User: The target is the Macrococcus RNA polymerase sigma factor SigS: MFEEWKTRYDRMIYHLLHQYHITYDFDEYYQLALIKLWEIHESFDPTRTAHQDQFVYMKLKFSIIDELRKRIKYKERYHPVTDEVLIPLLDCTEEPVAFLIEELAVSLTDNELLWLKYALLGYTIEEIAGMSDRSPSAVKRWRKCAREKLRLNDNFTFKSVQ

The starting design is a 70-residue minibinder: SLAKALKKFLHYSPNSDDENDEEVLAFFKDTMEMLSQGEISVEFAVDILSEEFGIKPEDLIEVIDEYFKN

The two are predicted to dock like this:
């Protein structure tokens, strides 16, 4: 029953934790993922999905993202002047997101790129505003401008072929 | 590439301030990464993205194709 699911999804949990570069708190996040897997097991309805593995993966993934957000929020509440905690996160330049940022740098301002980087990593507007020492309204303007530019991605033009 | 797929995804997405764009973008990126690792099917990803964001499945197929194109 649940032990069967635990054996089946163990590698899925490891993969998810690696995807989010969880190393320092690995055992804690692994235990939290097991709790989430148990919750999924208890509520799983095989009549609603034919792909148990895909459903489990998505639910576990969102749970891990939510836990990452919660820990950032608690750190900000206890250490409101601790910009140093956020700076190491900004220093991760070798991630796939970093390659995306380089590709888009010609179109977006530095502030718009900052919003996009952290949005893709799952940070909220309020978290991004705190990390950049700006108001949430300013970050929302970065979002709006970035989104408009990304939707206009084609330099175009008056092509009739596409 | 993720950049080209993201641009196409945003083109087809409703322009709404009701939802937090950050959650939408993170969900999209994570779904594409799951596809790239072979952990979910294209059909499943299309269904989930279509249900979550109201984008037509044929448009999402274009988005996914752009992701795997370099």
């Amino acid at each position: 029953m649940f032990e069967e699911w635990k054996t089946r999804y163990d590698r899925m949990i490891y993969h998810l934790l690696h995807q989010y570069h969880i190393t320092y708190d690995f055992d804690e996040y692994y235990q939290l993922a097991l709790i989430k897997l148990w919750e999924i097991h208890e509520s799983f309805d095989p009549t609603r999905t034919a792909h148990q593995d895909q459903f489990v993966y998505m639910k576990l993934k969102f749970s891990i993202i939510d836990e990452l957000r919660k820990r950032i929020k608690y750190k900000e509440r206890y250490h409101p002047v601790t910009d140093e905690v956020l700076i190491p996160l900004l220093d991760c330049t070798e991630e796939p997101v970093a390659f995306l940022i380089e590709e888009l740098a010609v179109s977006l301002t530095d502030n718009e790129l900052l919003w996009l980087k952290y949005a893709l990593l799952g940070y909220t507007i309020e978290e991004i505003a705190g990390m950049s020492d700006r108001s949430p309204s300013a970050v929302k303007r970065w979002r709006k401008c970035a989104r408009e530019k990304l939707r206009l991605n084609d330099n175009f033009t008056f092509k009739s072929v596409q | 590439s993720l950049a080209k797929a993201l641009k196409k995804f945003l083109h087809y997405s409703p322009n709404s301030d009701d939802e937090n764009d950050e959650e939408v973008l993170a969900f999209f990126k994570d779904t594409m990464e799951m596809l790239s690792q072979g952990e979910i099917s294209v059909e499943f990803a299309v269904d989930i993205l279509s249900e979550e964001f109201g984008i037509k499945p044929e448009d999402l197929i274009e988005v996914i194709d752009e992701y795997f194109k370099n």

Where does it sit?

Model: Its first helix lies against target Leu100, Leu104, Leu116 and Leu150. The second runs from target Trp115, Arg143 and Arg147 to Met58 and Phe62, and the third meets target Gln54 and Phe55. All structures and outcomes here are computed, not measured. Each trial is compared with the reference, the best design so far, and its mutations are kept only if it ranks better.

User: What does p.Asp21Gly do?

Model: Predicted affinity decreases. Binder Asp21, in helix 2, rests against target Arg143 and forms a salt bridge with Arg147. The variant cannot be placed reliably, but glycine plausibly gives up that packing and loosens the helix.

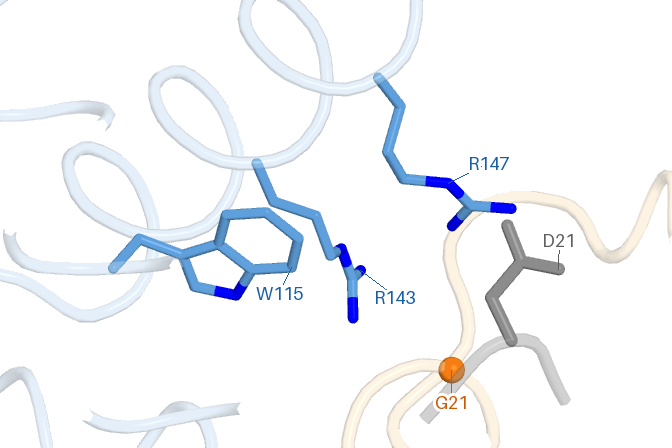
p.Asp21Gly, with the old side chain gray, the new residue orange, and target Trp115, Arg143 and Arg147 blue. The close-ups each come from a single predicted structure, whose polar contacts are dashed; the description keeps to bonds found in a majority of the models.

User: And p.Lys7Leu/p.Leu25Lys?

Model: The pair ranks worse, with no dependable pose. In the reference, binder Lys7 lies along target Leu104, Leu150 and Asn153, while binder Leu25 touches target Trp115. Putting a charge into that hydrophobic contact may be costly, though either mutation could be responsible.

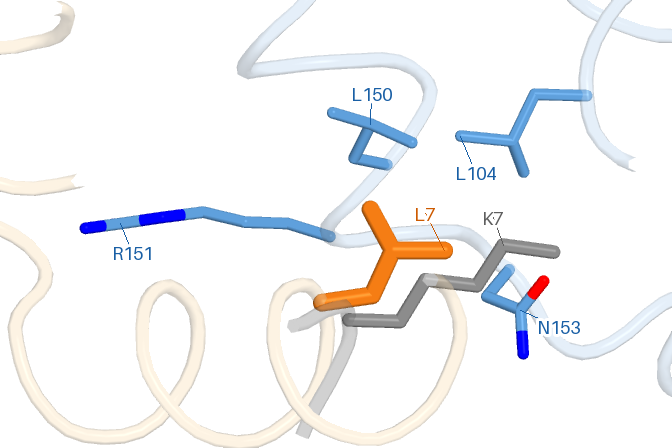
p.Lys7Leu overlaid on the reference pose, near target Leu104, Leu150 and Asn153.

User: How about p.Leu25Gln/p.Glu33Asp/p.Phe44Gln?

Model: The predicted effect is negative. Binder Phe44, in helix 3, covers target Gln54, Phe55 and Met58, whereas binder Glu33 has no lasting partner. Glutamines at 25 and 44 probably weaken hydrophobic packing, although the variant's placement is uncertain.

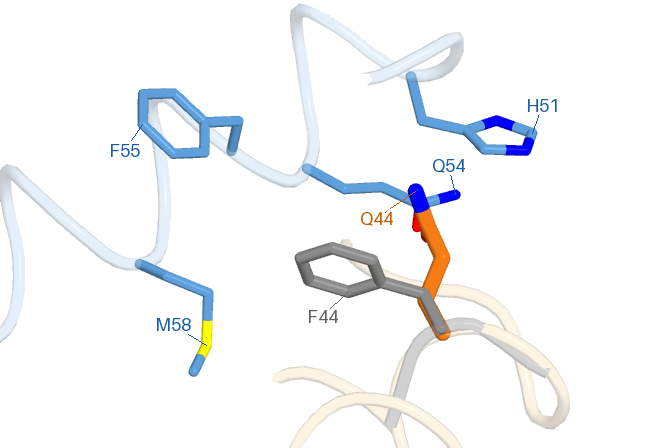
p.Phe44Gln overlaid on the reference pose, near target Gln54, Phe55 and Met58.

User: What happens with p.Ala3Val/p.Ala26Ile/p.Phe44Glu?

Model: This variant is predicted to bind more weakly, and its contacts are unresolved. Binder Ala3 nestles among target Leu100, Glu103 and Leu104, and binder Ala26 grazes target Ala119, Leu120 and Gly122. Branched replacements might crowd these spots, or glutamate might suit the hydrophobic surroundings of position 44 poorly.

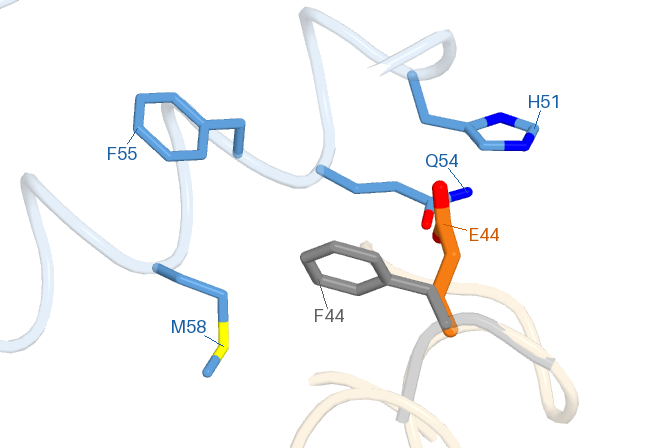
p.Phe44Glu overlaid on the reference pose, beside target Phe55 and Met58.

User: And p.Glu22Tyr/p.Lys29Gly/p.Ile40Gln?

Model: Together they are predicted to destabilize the complex. Binder Glu22 hydrogen-bonds to target Trp115 and pairs with Arg143, a salt bridge tyrosine cannot make. Binder Lys29 lies on target Val97 and Leu120, and binder Ile40 on target Gln54. Without a trustworthy new pose, any of these could account for the loss.

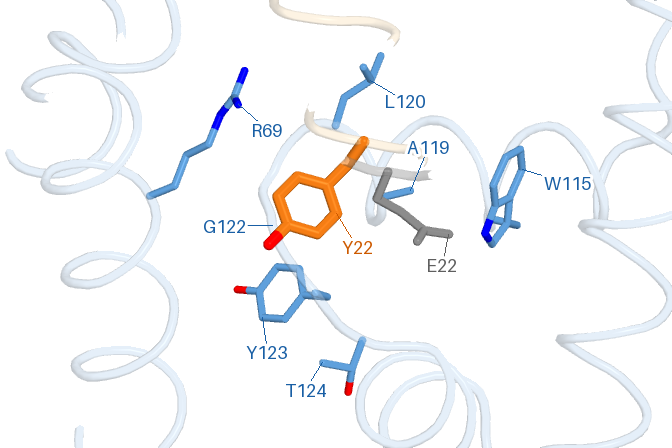
p.Glu22Tyr near target Trp115, Ala119 and Leu120.

User: What about p.Ser1Tyr/p.Asn20Gln/p.Phe44Tyr?

Model: It ranks worse, and no clear binding arrangement emerges. Binder Ser1 only brushes target Glu103, and binder Asn20 makes no consistent contact. That casts suspicion on the added hydroxyl at 44, near target Phe55 and Met58, without isolating it.

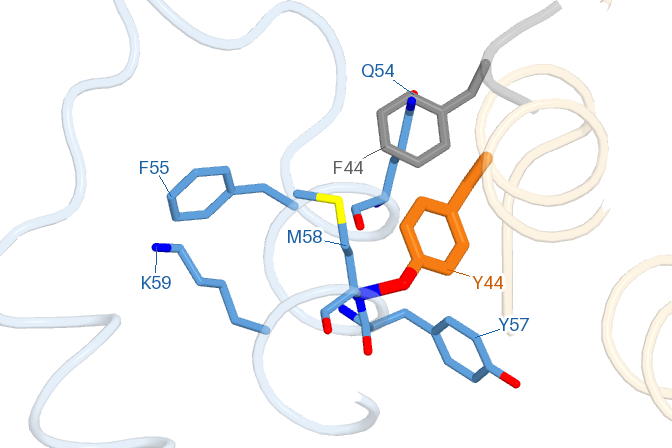
p.Phe44Tyr near target Gln54, Phe55 and Met58.

User: How does p.Met34Asp/p.Glu51Tyr fare?

Model: Predicted affinity increases, making this the reference. Binder Met34 touches target Tyr57, Met58 and Lys61; aspartate keeps Met58 and forms a salt bridge with Lys61. Binder position 51, previously unengaged, now lays a ring against target Asp45, Arg48, Thr49 and Phe55 and hydrogen-bonds to the Ser43 and Asp45 backbone. Binder Asp47 and Glu52 also reach target His51 and Lys59, respectively. Both charge pairing and the wider helix 3 footprint may contribute.

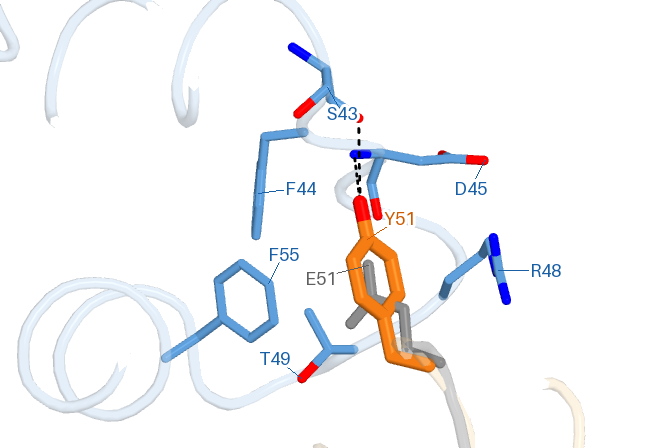
p.Glu51Tyr, with the old binder overlaid on the new pose, near target Ser43, Asp45, Arg48 and Phe55.

User: And p.Glu23Lys?

Model: Predicted affinity is essentially unchanged, so the reference stays. Binder Glu23 leans on target Phe62, while the lysine sits near the like-charged target Lys70, apparently at little net cost.

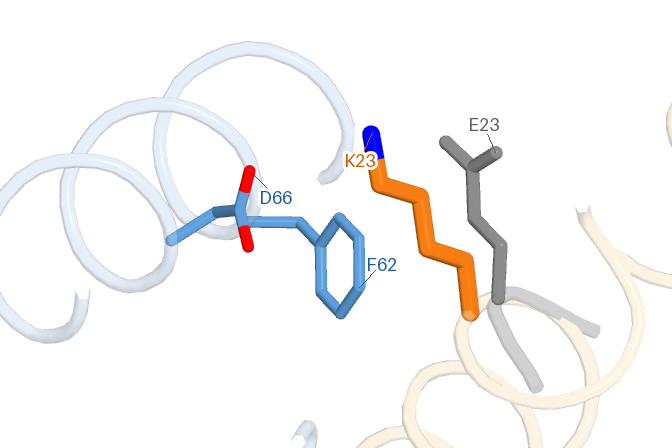
p.Glu23Lys near target Phe62 and Asp66.

User: What does p.Leu10Arg do?

Model: Predicted affinity decreases sharply. Binder Leu10, in helix 1, presses against target Leu150, and its backbone hydrogen-bonds to target Arg151. The variant has no reliable pose; presumably a long, positive side chain fits badly on a hydrophobic patch bordered by arginines.

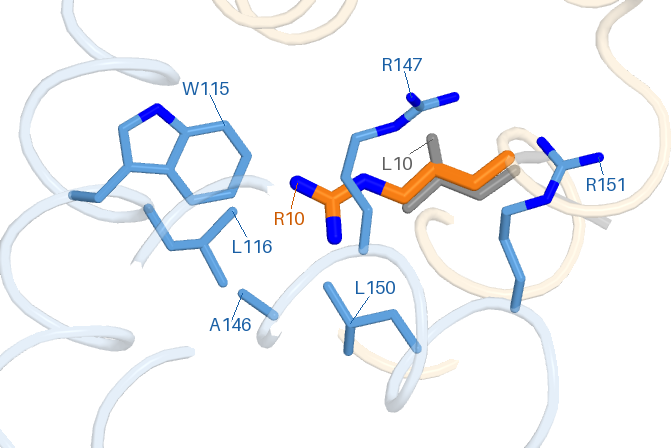
p.Leu10Arg overlaid on the reference pose, among target Arg147, Leu150 and Arg151.

User: How about p.Thr31Ser/p.Glu39Asp?

Model: The predicted effect is negative. Binder Glu39, in a loop, forms a salt bridge with target Lys61, which the shorter aspartate hardly reaches. Binder position 31 trades a faint contact with target Met58 for one with Phe62, and binder Asp47 loses target His51. The lost reach is a plausible cause, though not tested alone.

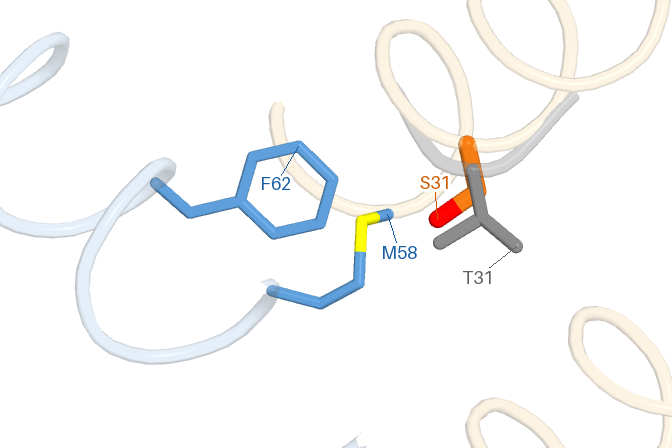
p.Thr31Ser near target Met58 and Phe62.

User: And p.Ser16His/p.Asp21Glu/p.Glu43Phe?

Model: This ranks far worse and cannot be positioned with confidence. Binder Ser16 and Glu43 only skim target Arg147 and His51, respectively, while binder Asp21 pairs with Arg147. Every replacement is larger, so crowding is possible, but the contacts do not explain so large a drop.

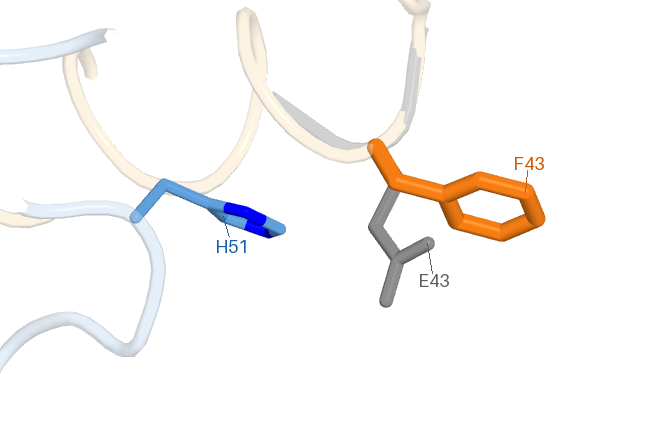
p.Glu43Phe overlaid on the reference pose, beside target His51.

User: What happens with p.Ala3Gly?

Model: The design is predicted to bind more weakly. Without its methyl group, binder position 3 scarcely meets target Leu100, Glu103 and Leu104. Nearby contacts shift, with binder Leu2 exchanging target Pro96 for Ile101, but these apparently fail to offset the lost packing or glycine's flexibility.

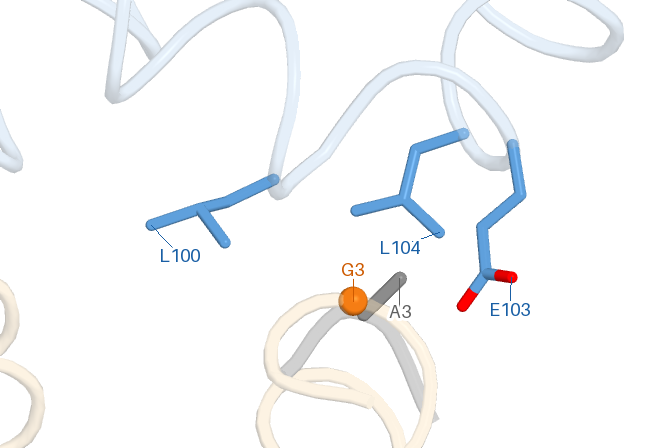
p.Ala3Gly among target Leu100, Glu103 and Leu104.

User: And p.Asp30Asn?

Model: It ranks about the same and is not kept. Either side chain rests on target Phe62, suggesting that the charge matters little here. Elsewhere, binder Ser16 gains a backbone hydrogen bond to target Arg147 as binder Ser13 loses one to target Arg151.

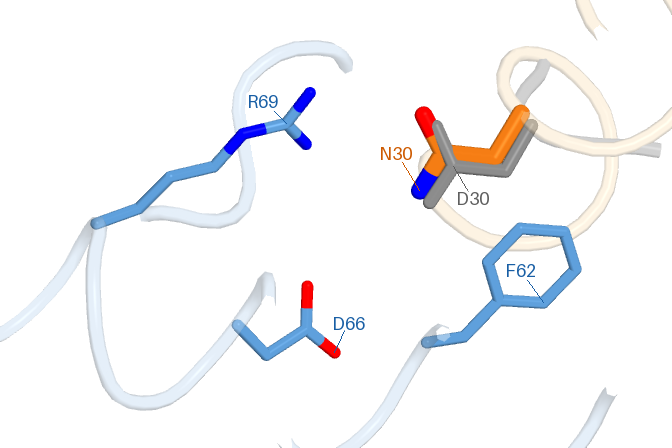
p.Asp30Asn near target Phe62, Asp66 and Arg69.

User: What about p.Asp21Leu?

Model: It is predicted to stabilize the complex and joins the reference. Binder Leu21 gives up the salt bridge but still lies against target Arg143 and Arg147, and adds Trp115. Given the glycine result, this position seems to reward packing against the indole and the arginines' aliphatic stems more than charge. The gain comes despite binder Leu6 losing target Leu116 and binder Ile40 losing target Met58.

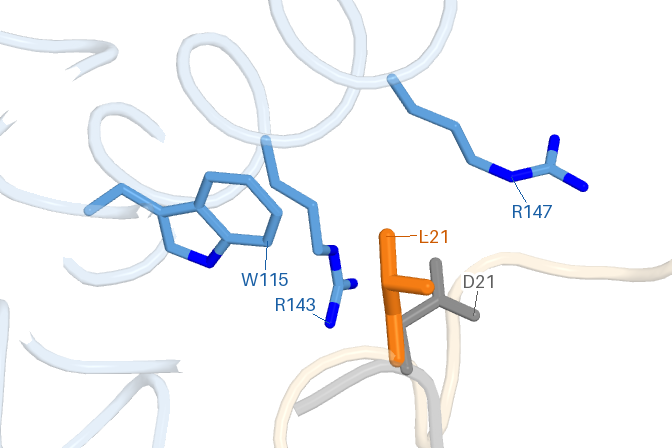
p.Asp21Leu among target Trp115, Arg143 and Arg147.

User: How does p.His11Lys/p.Glu23Lys/p.Asp30Val fare?

Model: It is predicted to bind more tightly, and all three mutations carry forward. Binder Glu23 and Asp30 only graze target Phe62 in the reference. Now binder Lys23 forms a salt bridge with target Asp66, and binder Val30 covers target Phe62 and Ile65. Binder position 11 stays marginal beside target Arg151, while binder Leu6 and Ile40 recover their contacts. Since p.Glu23Lys alone is neutral in an earlier background, valine's hydrophobic fit is an attractive explanation, but it is not isolated.

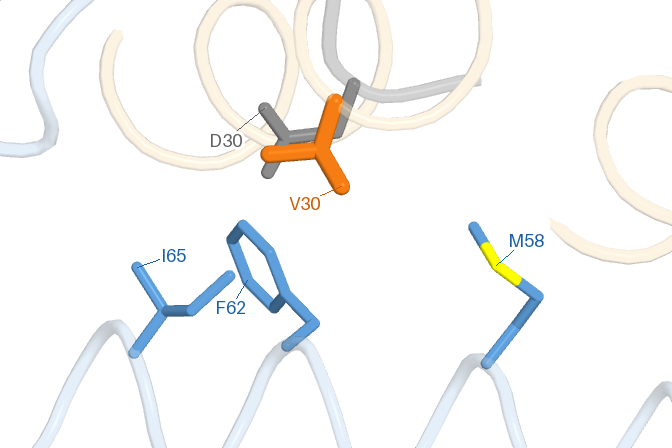
p.Asp30Val near target Met58, Phe62 and Ile65.

User: And p.Phe44Ile?

Model: The predicted effect is positive, and this becomes the reference. Binder Ile44 keeps target His51 and Gln54 but gives up Phe55 and Met58. Meanwhile, binder Phe27 gains packing against target Met58 and Lys59, and binder Glu43 hydrogen-bonds to target His51. A smaller side chain that remains hydrophobic may let its neighbours settle closer.

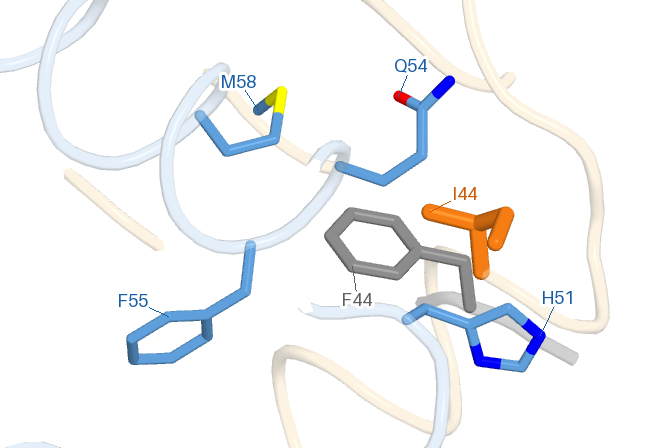
p.Phe44Ile near target His51, Gln54, Phe55 and Met58.

User: Which design is best overall?

Model: The one carrying p.His11Lys/p.Asp21Leu/p.Glu23Lys/p.Asp30Val/p.Met34Asp/p.Phe44Ile/p.Glu51Tyr ranks far better than the start and has a confidently predicted interface. Its sequence is: SLAKALKKFLKYSPNSDDENLEKVLAFFKVTMEDLSQGEISVEIAVDILSYEFGIKPEDLIEVIDEYFKN

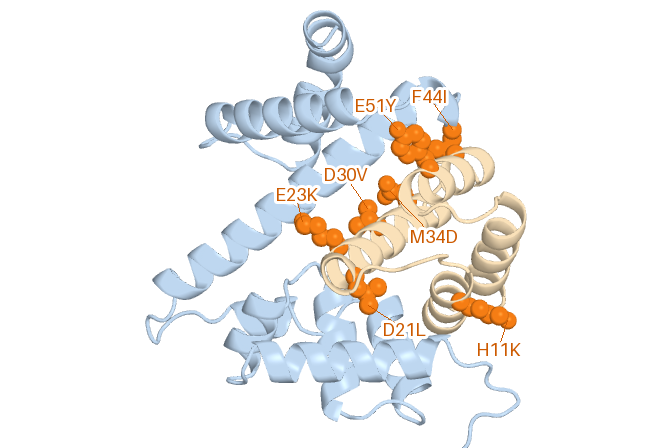
The final complex, with the target pale blue, the binder pale orange and the changed side chains as orange spheres.

User: What does this target want from a binder?

Model: The predictions favor hydrophobic packing along all three binder helices. In helix 1, that means a small Ala3 against target Leu100 and Leu104, and Leu10 against target Leu150. In helix 2, Leu21 and Leu25 meet target Trp115, while Phe27 and Val30 cover the patch around target Phe62. Helix 3 offers a compact Ile44 to target His51 and Gln54, and an aromatic Tyr51 to target Phe55 and the nearby loop.

Around these, the favored design matches charges: binder Glu22 with target Arg143, binder Lys23 with target Asp66, and binder Asp34 and Glu39 with target Lys61. Support is most direct at binder positions 3, 10, 21 and 44, where single mutations change the ranking.

The predictions disfavor glycine at binder positions 3 and 21, and especially arginine at 10. More tentatively, because the mutations come in combinations, they argue against polar or charged residues at 25 and 44, replacing Glu22, and shortening Glu39.